# Design review: a minibinder against a glucose-subfamily PTS IIA component

Target, the IIA component of a glucose-subfamily phosphotransferase system (PTS) from Actinomycetaceae: MLEVCSPLSGTIIALEDVDDPVLAQGIVGSGIAVAPVEERWHDVVCPTDGKLLKVHPHAFIVFCPSGIGILVHLGIDTVKLRGKGFEVLKAEGDTVHKGEAIVRWDSAVTKEAGLSTSVSVIACDLPAEMLTMHTSPGNSIAREDHLYTVKSG

Starting minibinder, 68 residues: DEEERRRRRSRDELLDLYELYRMIMSIFMEYLSNKRGGRRGRRSVEEWDESLLRFLERMLRRLEAVLQ

Backbone model:
């Protein structure tokens, strides 16, 4: 069983309600989304223990020893910002632990560009029935609080 | 007007999907580069490499199927 925690504080949104069809339709995998608390700065933390396979300013993938990849995608269309408003704090290949800061995010830059700040936390290549949700849409979530558990195969 | 919304959405969907494909492909290419560099390790590193390779292959197949 793999516990996946929220990378930041906010309000839970159903992944299918995110304004990005690729993320919302489960093309990458299944998961949950978080609307960040209305603060300018966010320390975006690692949602589970693993290896940081890829880190871009607006998105990163943590690969767990169990063979599961967790994608954290900050905002919608934020690749268009070309890193503006994001500071990467870890290197690709690093061993990372739940709660370690990965990206420092000035979300005001994202909002000023007219882009959504919804954060998607996706268990790559896994269907929804492999996830047991610990929370529900509309609920508040604190950074590092439990979002869902990935069932053992 | 409906057609215009559909065209805009299709373009946005393709951009997002291409971004994700490039992310996964870049991980795969780095993996291949490291293997050619003679990366050796403990037994746990070897198990990690196999698990990672399966993950990357599954993700690439998934994304390529959607891209066509």
């Amino acid at each position: 069983m793999l516990e996946v925690c929220s990378p930041l504080s906010g309000t839970i949104i159903a992944l299918e309600d995110v304004d990005d069809p690729v993320l919302a339709q489960g093309i990458v995998g299944s998961g949950i989304a978080v609307a960040p608390v209305e603060e300018r700065w966010h320390d975006v933390v690692c949602p589970t223990d693993g290896k940081l396979l890829k880190v871009h300013p607006h998105a990163f993938i943590v690969f767990c020893p169990s063979g599961i990849g967790i994608l954290v995608h900050l905002g919608i269309d934020t690749v268009k910002l070309r890193g503006k408003g994001f500071e990467v704090l870890k290197a690709e290949g690093d061993t990372v632990h739940k709660g370690e800061a990965i990206v420092r995010w000035d979300s005001a830059v994202t909002k000023e560009a007219g882009l959504s700040t919804s954060v998607s936390v996706i268990a790559c290549d896994l269907p929804a029935e492999m996830l047991t949700m610990h929370t529900s849409p509309g609920n508040s979530i604190a950074r590092e609080d439990h979002l869902y558990t990935v069932k053992s195969g | 007007d409906e057609e215009e919304r559909r065209r805009r959405r299709s373009r946005d969907e393709l951009l997002d999907l291409y971004e994700l494909y490039r992310m996964i492909m870049s991980i795969f290419m780095e993996y291949l580069s490291n293997k050619r560099g003679g990366r050796r390790g403990r037994r746990s590193v070897e198990e990690w490499d196999e698990s990672l390779l399966r993950f990357l292959e599954r993700m690439l197949r998934r994304l390529e199927a959607v891209l066509q």

The target site combines a largely hydrophobic strand surface (Leu53, Ile61, Phe63, Cys124) with a nonpolar patch formed by Val22, Ile27 and Val28. Its polar groups include Asp20, Asp77, Asp125, Lys54, Lys80, His56, His58 and His73.

The binder lays two helices over this site. Helix 1 runs from the area of target Asp77 and Val22 toward target Lys54, while helix 2 crosses target Phe63, Cys124 and Asp125. Each mutant is made from the current lead, the best design up to that point. All structures and binding effects here are computed rather than measured, and the predictions could be mistaken.

## 1. Asp16Asn

The Asp16Asn mutant is assessed here, and its predicted binding is stronger than that of the starting design. Binder Asp16, on helix 1, rests against target Val22 and holds a negative charge near target Asp20 and Asp77. Asparagine gives up the valine contact but hydrogen-bonds to both aspartates, so the gain probably comes from turning repulsion into attraction. Nearby, binder Arg9 gains a salt bridge to target Asp77, and binder Asp12 gains one to target Lys80. This mutant becomes the current lead.

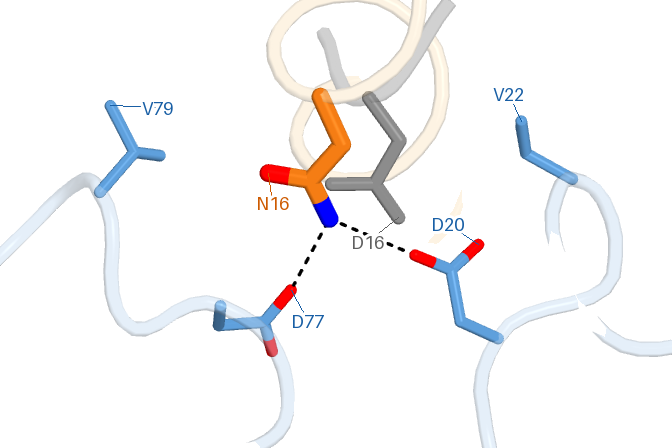
Asp16Asn, with the old side chain in gray, the new one in orange, and target Asp20, Val22, Asp77 and Val79 in blue. These views use one predicted model apiece and draw its polar contacts as dashes; some don't hold up in repeat predictions, and the text doesn't count them.

## 2. Arg5Ile

When Arg5Ile is introduced into the current lead, predicted binding holds steady. Neither side chain makes a lasting contact with the target from this early position in helix 1, which likely explains why trading a charge for a hydrophobic group matters so little. The change is not kept.

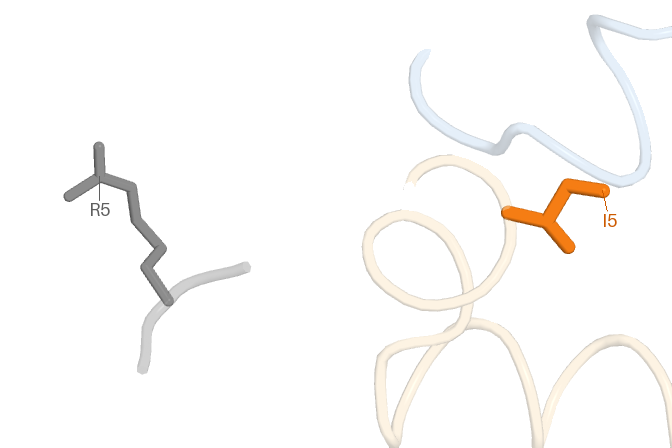
Arg5Ile, with the old binder laid onto the new pose and no target residue close enough to draw.

## 3. Arg62His

Per the model, binding after Arg62His moves sharply downward relative to the current lead. Binder Arg62, on helix 2, hydrogen-bonds to the backbone of target Gly26 and Ile27, lies against target Ile27, Val28 and Asp125, and forms a salt bridge with that aspartate. Histidine is shorter and mostly neutral, so it probably cannot span these partners. The mutant cannot be placed reliably on the target, and Arg62 stays.

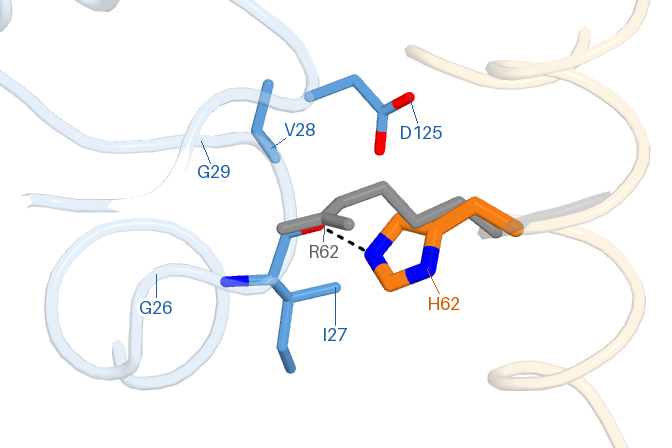
Arg62His beside target Gly26, Ile27, Val28 and Asp125.

## 4. Asp12Leu

If Asp12Leu is made, the binder is expected to bind the target less well than the current lead does. Binder Asp12, on helix 1, sits near the like charge of target Asp77 but also forms a salt bridge with target Lys80. Leucine only grazes these residues. Losing the bridge apparently costs more than relieving the repulsion returns, and the change is dropped.

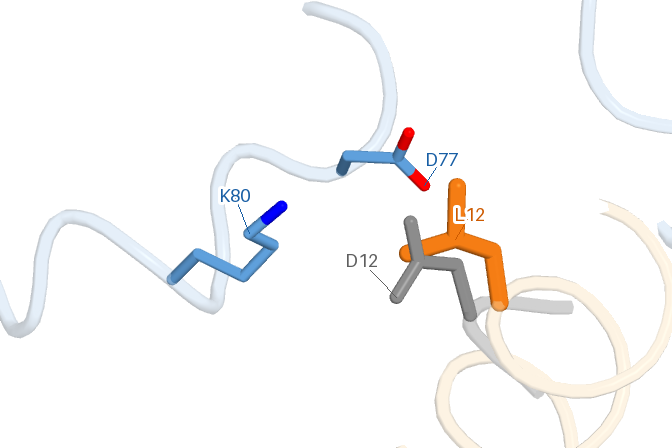
Asp12Leu with target Asp77 and Lys80.

## 5. Arg62Met

For the Arg62Met mutant, computed binding is far weaker than that of the current lead. Methionine offers a long, flexible chain, but it can neither pair with target Asp125 nor donate hydrogen bonds to the backbone of target Gly26 and Ile27. No dependable binding arrangement emerges, suggesting that nonpolar length cannot replace arginine here. The lead is unchanged.

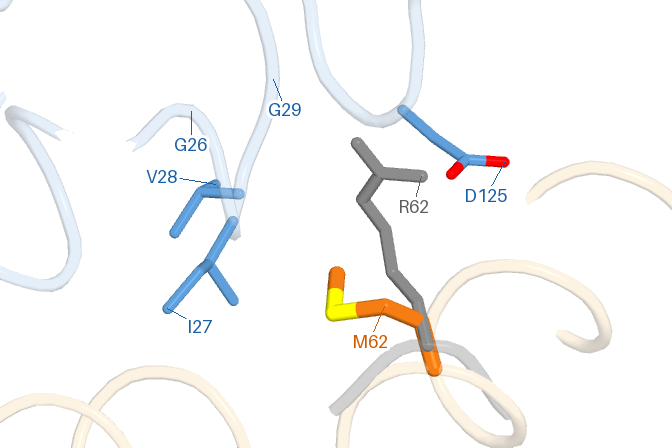
Arg62Met near target Gly26, Ile27, Val28 and Asp125.

## 6. Leu17Met

When Leu17Met enters the current lead, modelled binding declines. Binder Leu17, on helix 1, sits against target Val22. Methionine keeps that contact and extends to target Ile27, while binder Arg62 loses its packing against target Ile27 and Val28. The longer side chain may therefore gain its contact at the expense of a more useful one. Leu17 is retained.

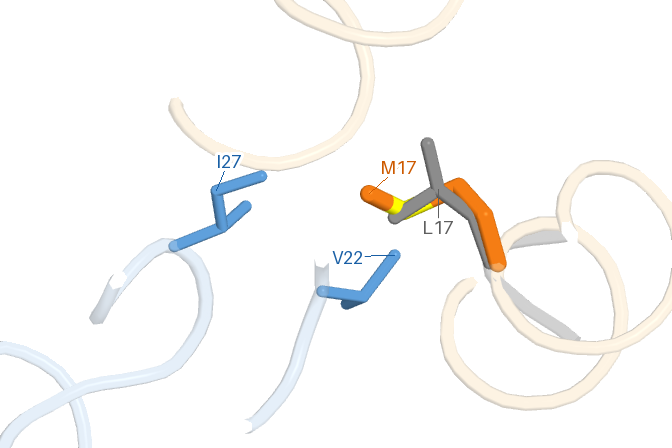
Leu17Met with target Val22 and Ile27.

## 7. Glu30Pro

In the model, Glu30Pro sends binding far below that of the current lead. Binder Glu30 lies near the like charge of target Glu92, and proline removes that pairing, yet the mutant finds no convincing position on the target. Proline lacks a backbone amide hydrogen and tends to bend or break helices, so disruption of helix 1 is the likely cause. The change is discarded.

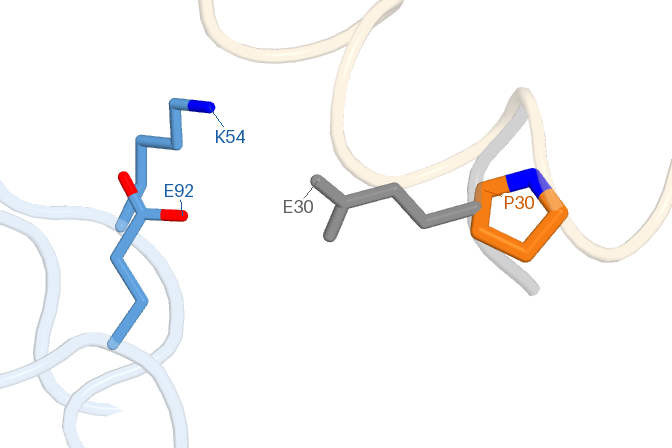
Glu30Pro with target Lys54 and Glu92.

## 8. Arg62Ser

With Arg62Ser, the binder is predicted to bind worse than the current lead. Serine hydrogen-bonds to target Asp125, but the salt bridge and the contacts with the target loop from Gly26 to Val28 disappear. Binder Met59 also loses touch with target Val28. A short polar group seems to recover too little of what arginine supplies, so Arg62 remains.

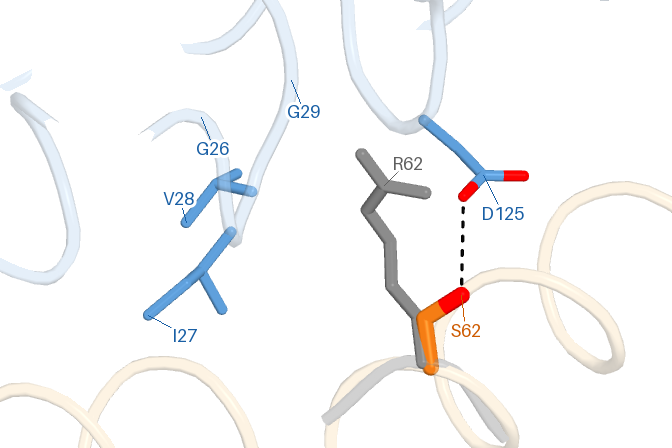
Arg62Ser alongside target Gly26, Ile27, Val28 and Asp125.

## 9. Leu52Ala

The mutant under review is Leu52Ala, and its predicted binding is weaker than the current lead's. Binder Leu52, on helix 2, covers target Leu53 and Phe63, whereas alanine reaches only Phe63. Binder Tyr31, Ser51 and Phe55 pick up contacts on the same strand surface, while binder Arg58 stops packing against target Asp125. These adjustments apparently fail to replace leucine's hydrophobic bulk, and Leu52 stays.

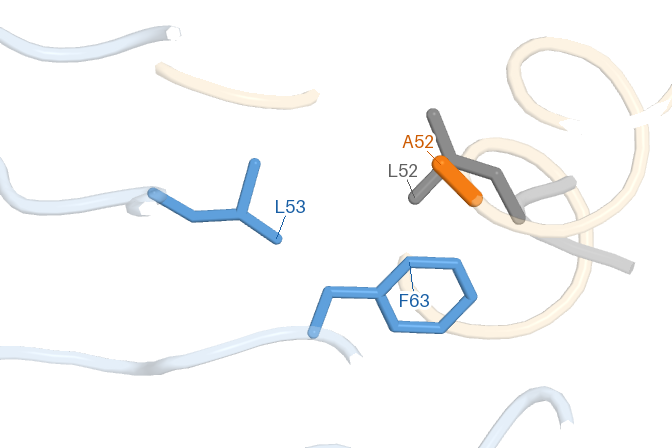
Leu52Ala with target Leu53 and Phe63.

## 10. Asp12Tyr

When Asp12Tyr is introduced into the current lead, computed binding declines. Tyrosine leans on target Asp77 but offers no salt bridge to target Lys80, and binder Arg9 loses its bridge to Asp77. New packing elsewhere, on target Val22 and Val28, does not make up the difference. As with leucine, the missing negative charge is a plausible cause. The change is not adopted.

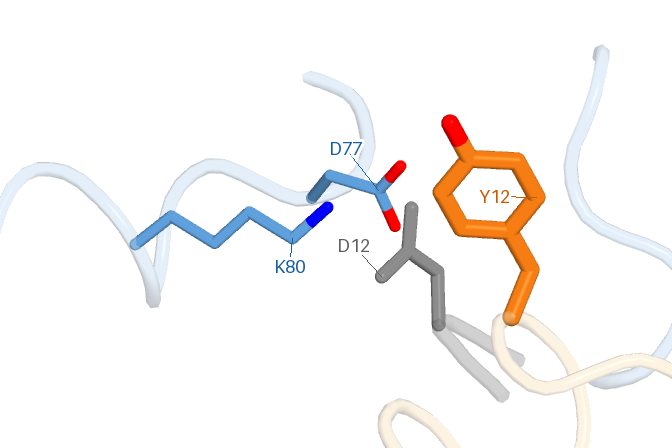
Asp12Tyr beside target Asp77 and Lys80.

## 11. Arg62Lys

Per the model, binding after Arg62Lys moves downward from the current lead. Lysine preserves the salt bridge to target Asp125, along with the packing and backbone hydrogen bond at target Ile27. It loses the bond to target Gly26 and the packing against target Val28 and Asp125. Positive charge thus appears insufficient without arginine's broad, branched end group. Arg62 is kept.

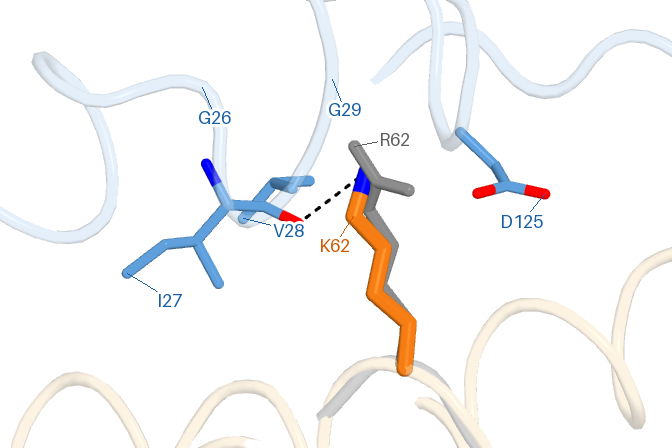
Arg62Lys with target Gly26, Ile27, Val28 and Asp125.

## 12. Arg62Gly

If Arg62Gly is made, the binder is expected to bind worse than the current lead. Glycine has no side chain and keeps no stable contact with the target loop or Asp125; it may also loosen helix 2. It still fares better than histidine or methionine, perhaps because an empty space is easier to tolerate than an ill-matched bulky group. The lead stands.

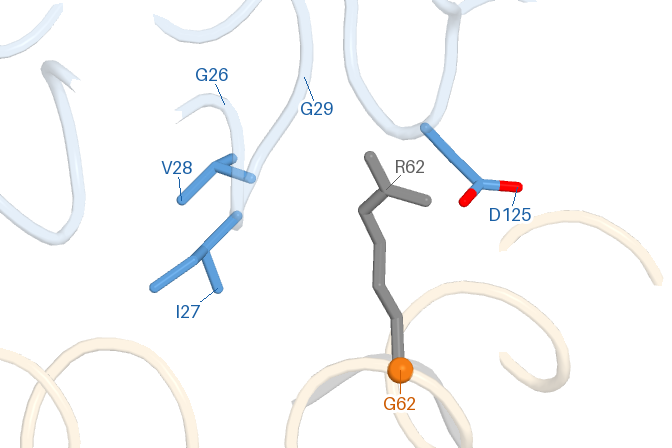
Arg62Gly near target Gly26, Ile27, Val28 and Asp125.

## 13. Leu20Ile

Here the mutant is Leu20Ile, and its modelled binding is stronger than that of the current lead. In the lead, binder Leu20 on helix 1 only brushes target Val22, Val28 and Leu71. Isoleucine, which branches closer to the backbone, settles against Val28, suggesting a better fit at the same size. Binder Glu19 also trades its hydrogen bond to target His56 for bonds to target His58 and His73, which may contribute. Asp16Asn/Leu20Ile becomes the current lead.

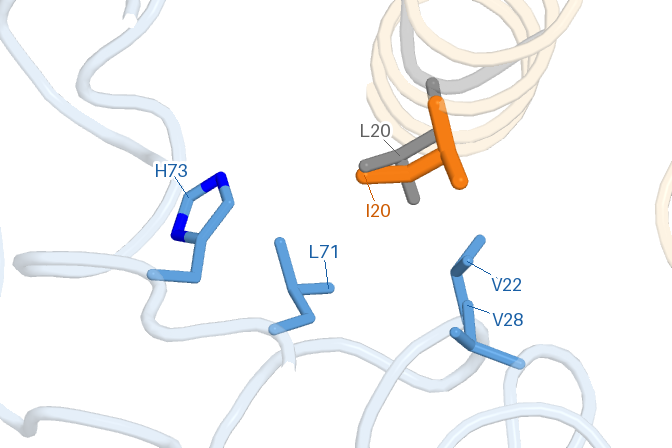
Leu20Ile with target Val22, Val28, Leu71 and His73.

## 14. Arg62Ser with Ile20 in place

When Arg62Ser is introduced into this updated lead, predicted binding declines. Serine now makes only glancing contact with target Asp125, and arginine's salt bridge and hold on the target loop are gone. Although binder Ile20 touches that same loop at target Val28, it does not appear to make Arg62 dispensable. The change is left out.

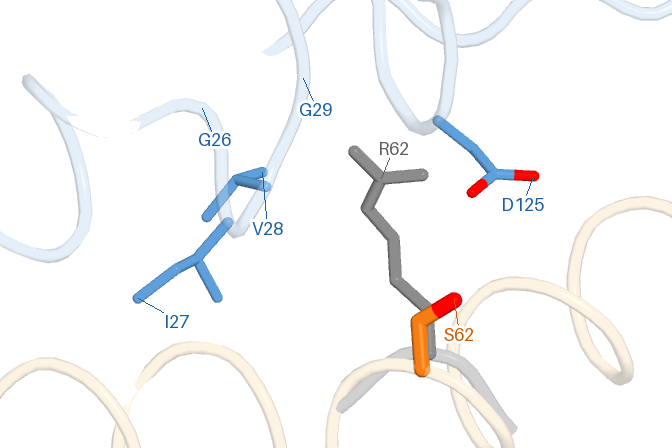
Arg62Ser beside target Gly26, Ile27, Val28 and Asp125.

## 15. Asp12Glu

In the model, binding after Asp12Glu moves neither up nor down relative to the current lead. Glutamate keeps the salt bridge to target Lys80 and remains near target Asp77, although binder Arg9 loses its bridge to that aspartate. Together with the leucine and tyrosine mutants, this suggests that charge matters more than exact length at binder position 12. Asp12 stays.

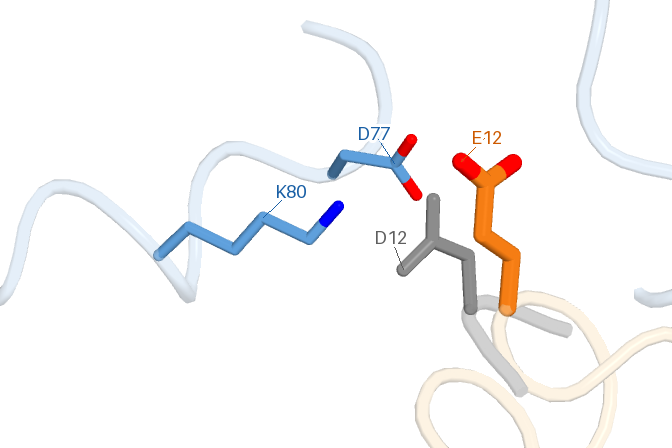
Asp12Glu with target Asp77 and Lys80.

## 16. Ile27Ala

If Ile27Ala is made in its helix 1, the binder is predicted to bind better than the current lead. Alanine touches target Leu53 and Lys54, just as isoleucine does. Binder Met23 gains contact with target Phe60, while binder Glu19 loses its hydrogen bond to target His73. The smaller side chain may let the helix seat more closely, though the contacts do not establish this. Asp16Asn/Leu20Ile/Ile27Ala becomes the current lead.

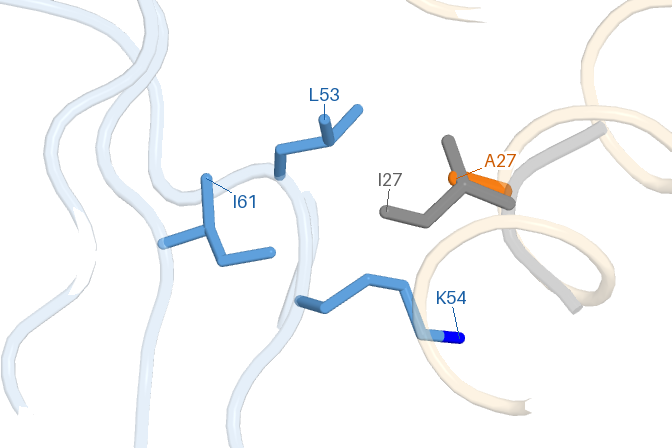
Binder change Ile27Ala with target Leu53, Lys54 and Ile61.

## 17. Phe55Leu

For the Phe55Leu mutant, predicted binding is weaker than that of the current lead. The ring of binder Phe55, on helix 2, spreads across target Leu53, Phe63, Gly69 and Cys124. Leucine retains only Phe63, and a new contact between binder Met59 and target Val28 does not compensate. This surface seems to suit a broad aromatic side chain, and Phe55 is retained.

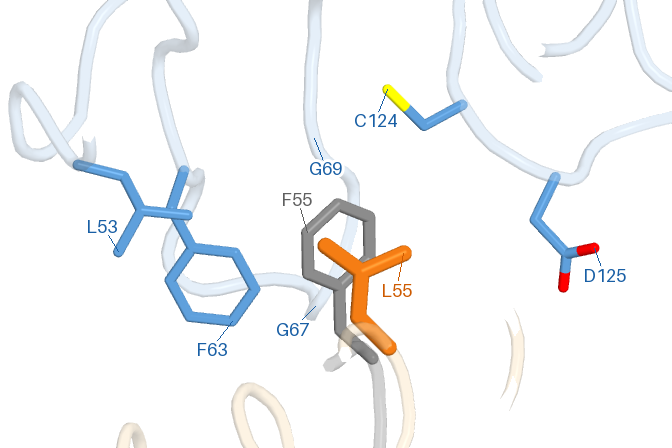
Phe55Leu with target Leu53, Phe63, Gly69 and Cys124.

## 18. Arg9His

When Arg9His enters the current lead, computed binding holds steady. Binder Arg9, on helix 1, forms a salt bridge with target Asp77, whereas histidine has no persistent partner. Binder Leu15 and Met23 lose some packing, and binder Glu19 regains its hydrogen bond to target His73. The bridge may contribute little, or its loss may be offset. The change is not carried forward.

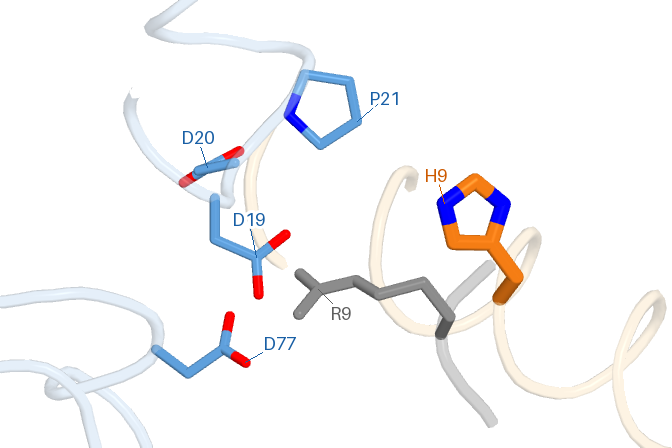
Arg9His near target Asp19, Asp20, Pro21 and Asp77.

## 19. Ser51Lys

Per the model, Ser51Lys leaves binding about level with the current lead. Binder Ser51, on helix 2, skims target Phe63, Pro65 and Gly67. Lysine lies against target Ser66 and Gly67 but forms no salt bridge, and such contact from a flexible side chain probably adds little. Ser51 remains.

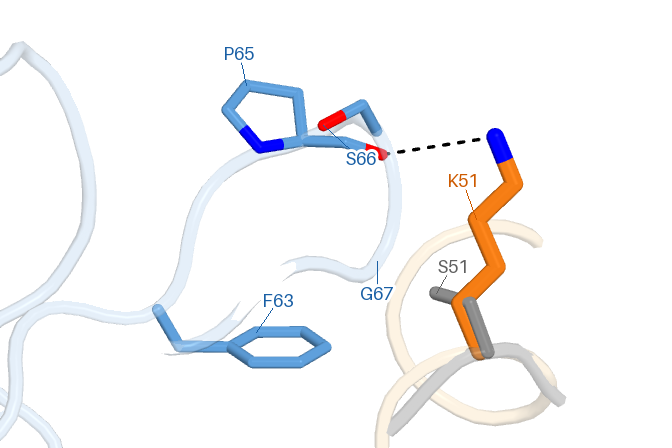
Ser51Lys with target Phe63, Pro65, Ser66 and Gly67.

## The resulting design

The best design overall is Asp16Asn/Leu20Ile/Ile27Ala. It is predicted to bind far better than the starting design, and its interface is modelled with confidence.

Final sequence: DEEERRRRRSRDELLNLYEIYRMIMSAFMEYLSNKRGGRRGRRSVEEWDESLLRFLERMLRRLEAVLQ

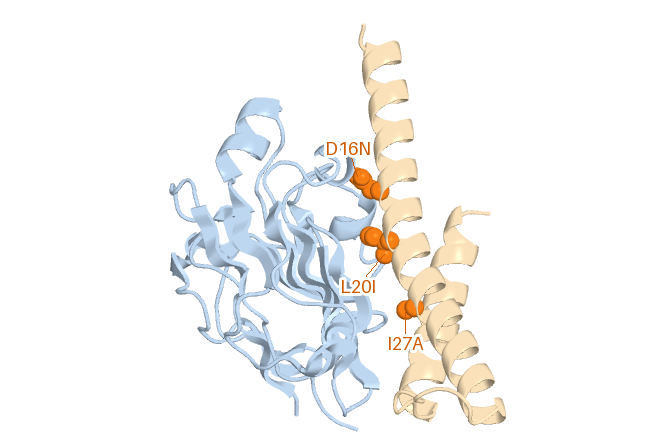
The whole final complex, with the target in pale blue, the binder in pale orange, and the side chains that differ from the start as orange spheres.

## What this target wants from a binder

On binder helix 2, the predictions favor arginine at position 62, where it joins target Asp125 to the backbone of target Gly26 and Ile27. Every replacement tried is predicted to weaken binding, histidine and methionine most severely. They also favor large hydrophobic side chains over target Leu53 and Phe63: leucine at binder position 52 and an aromatic ring at 55.

On binder helix 1, the predictions favor a neutral hydrogen-bond donor at position 16, facing target Asp20 and Asp77, and an acidic residue at 12, facing target Lys80. Fit appears to matter more than bulk along the nonpolar face, with leucine preferred at binder position 17, isoleucine at 20 and alanine at 27. Binder Glu19 and Met23 also lie in the interface, but no mutant tests them directly. Binder positions 5, 9 and 51 tolerate the changes tried without a predicted gain.

The predictions argue against an acid at binder position 16, an uncharged residue at 12, proline within helix 1, smaller side chains at 52 or 55, and any change that draws Arg62 away from the target loop.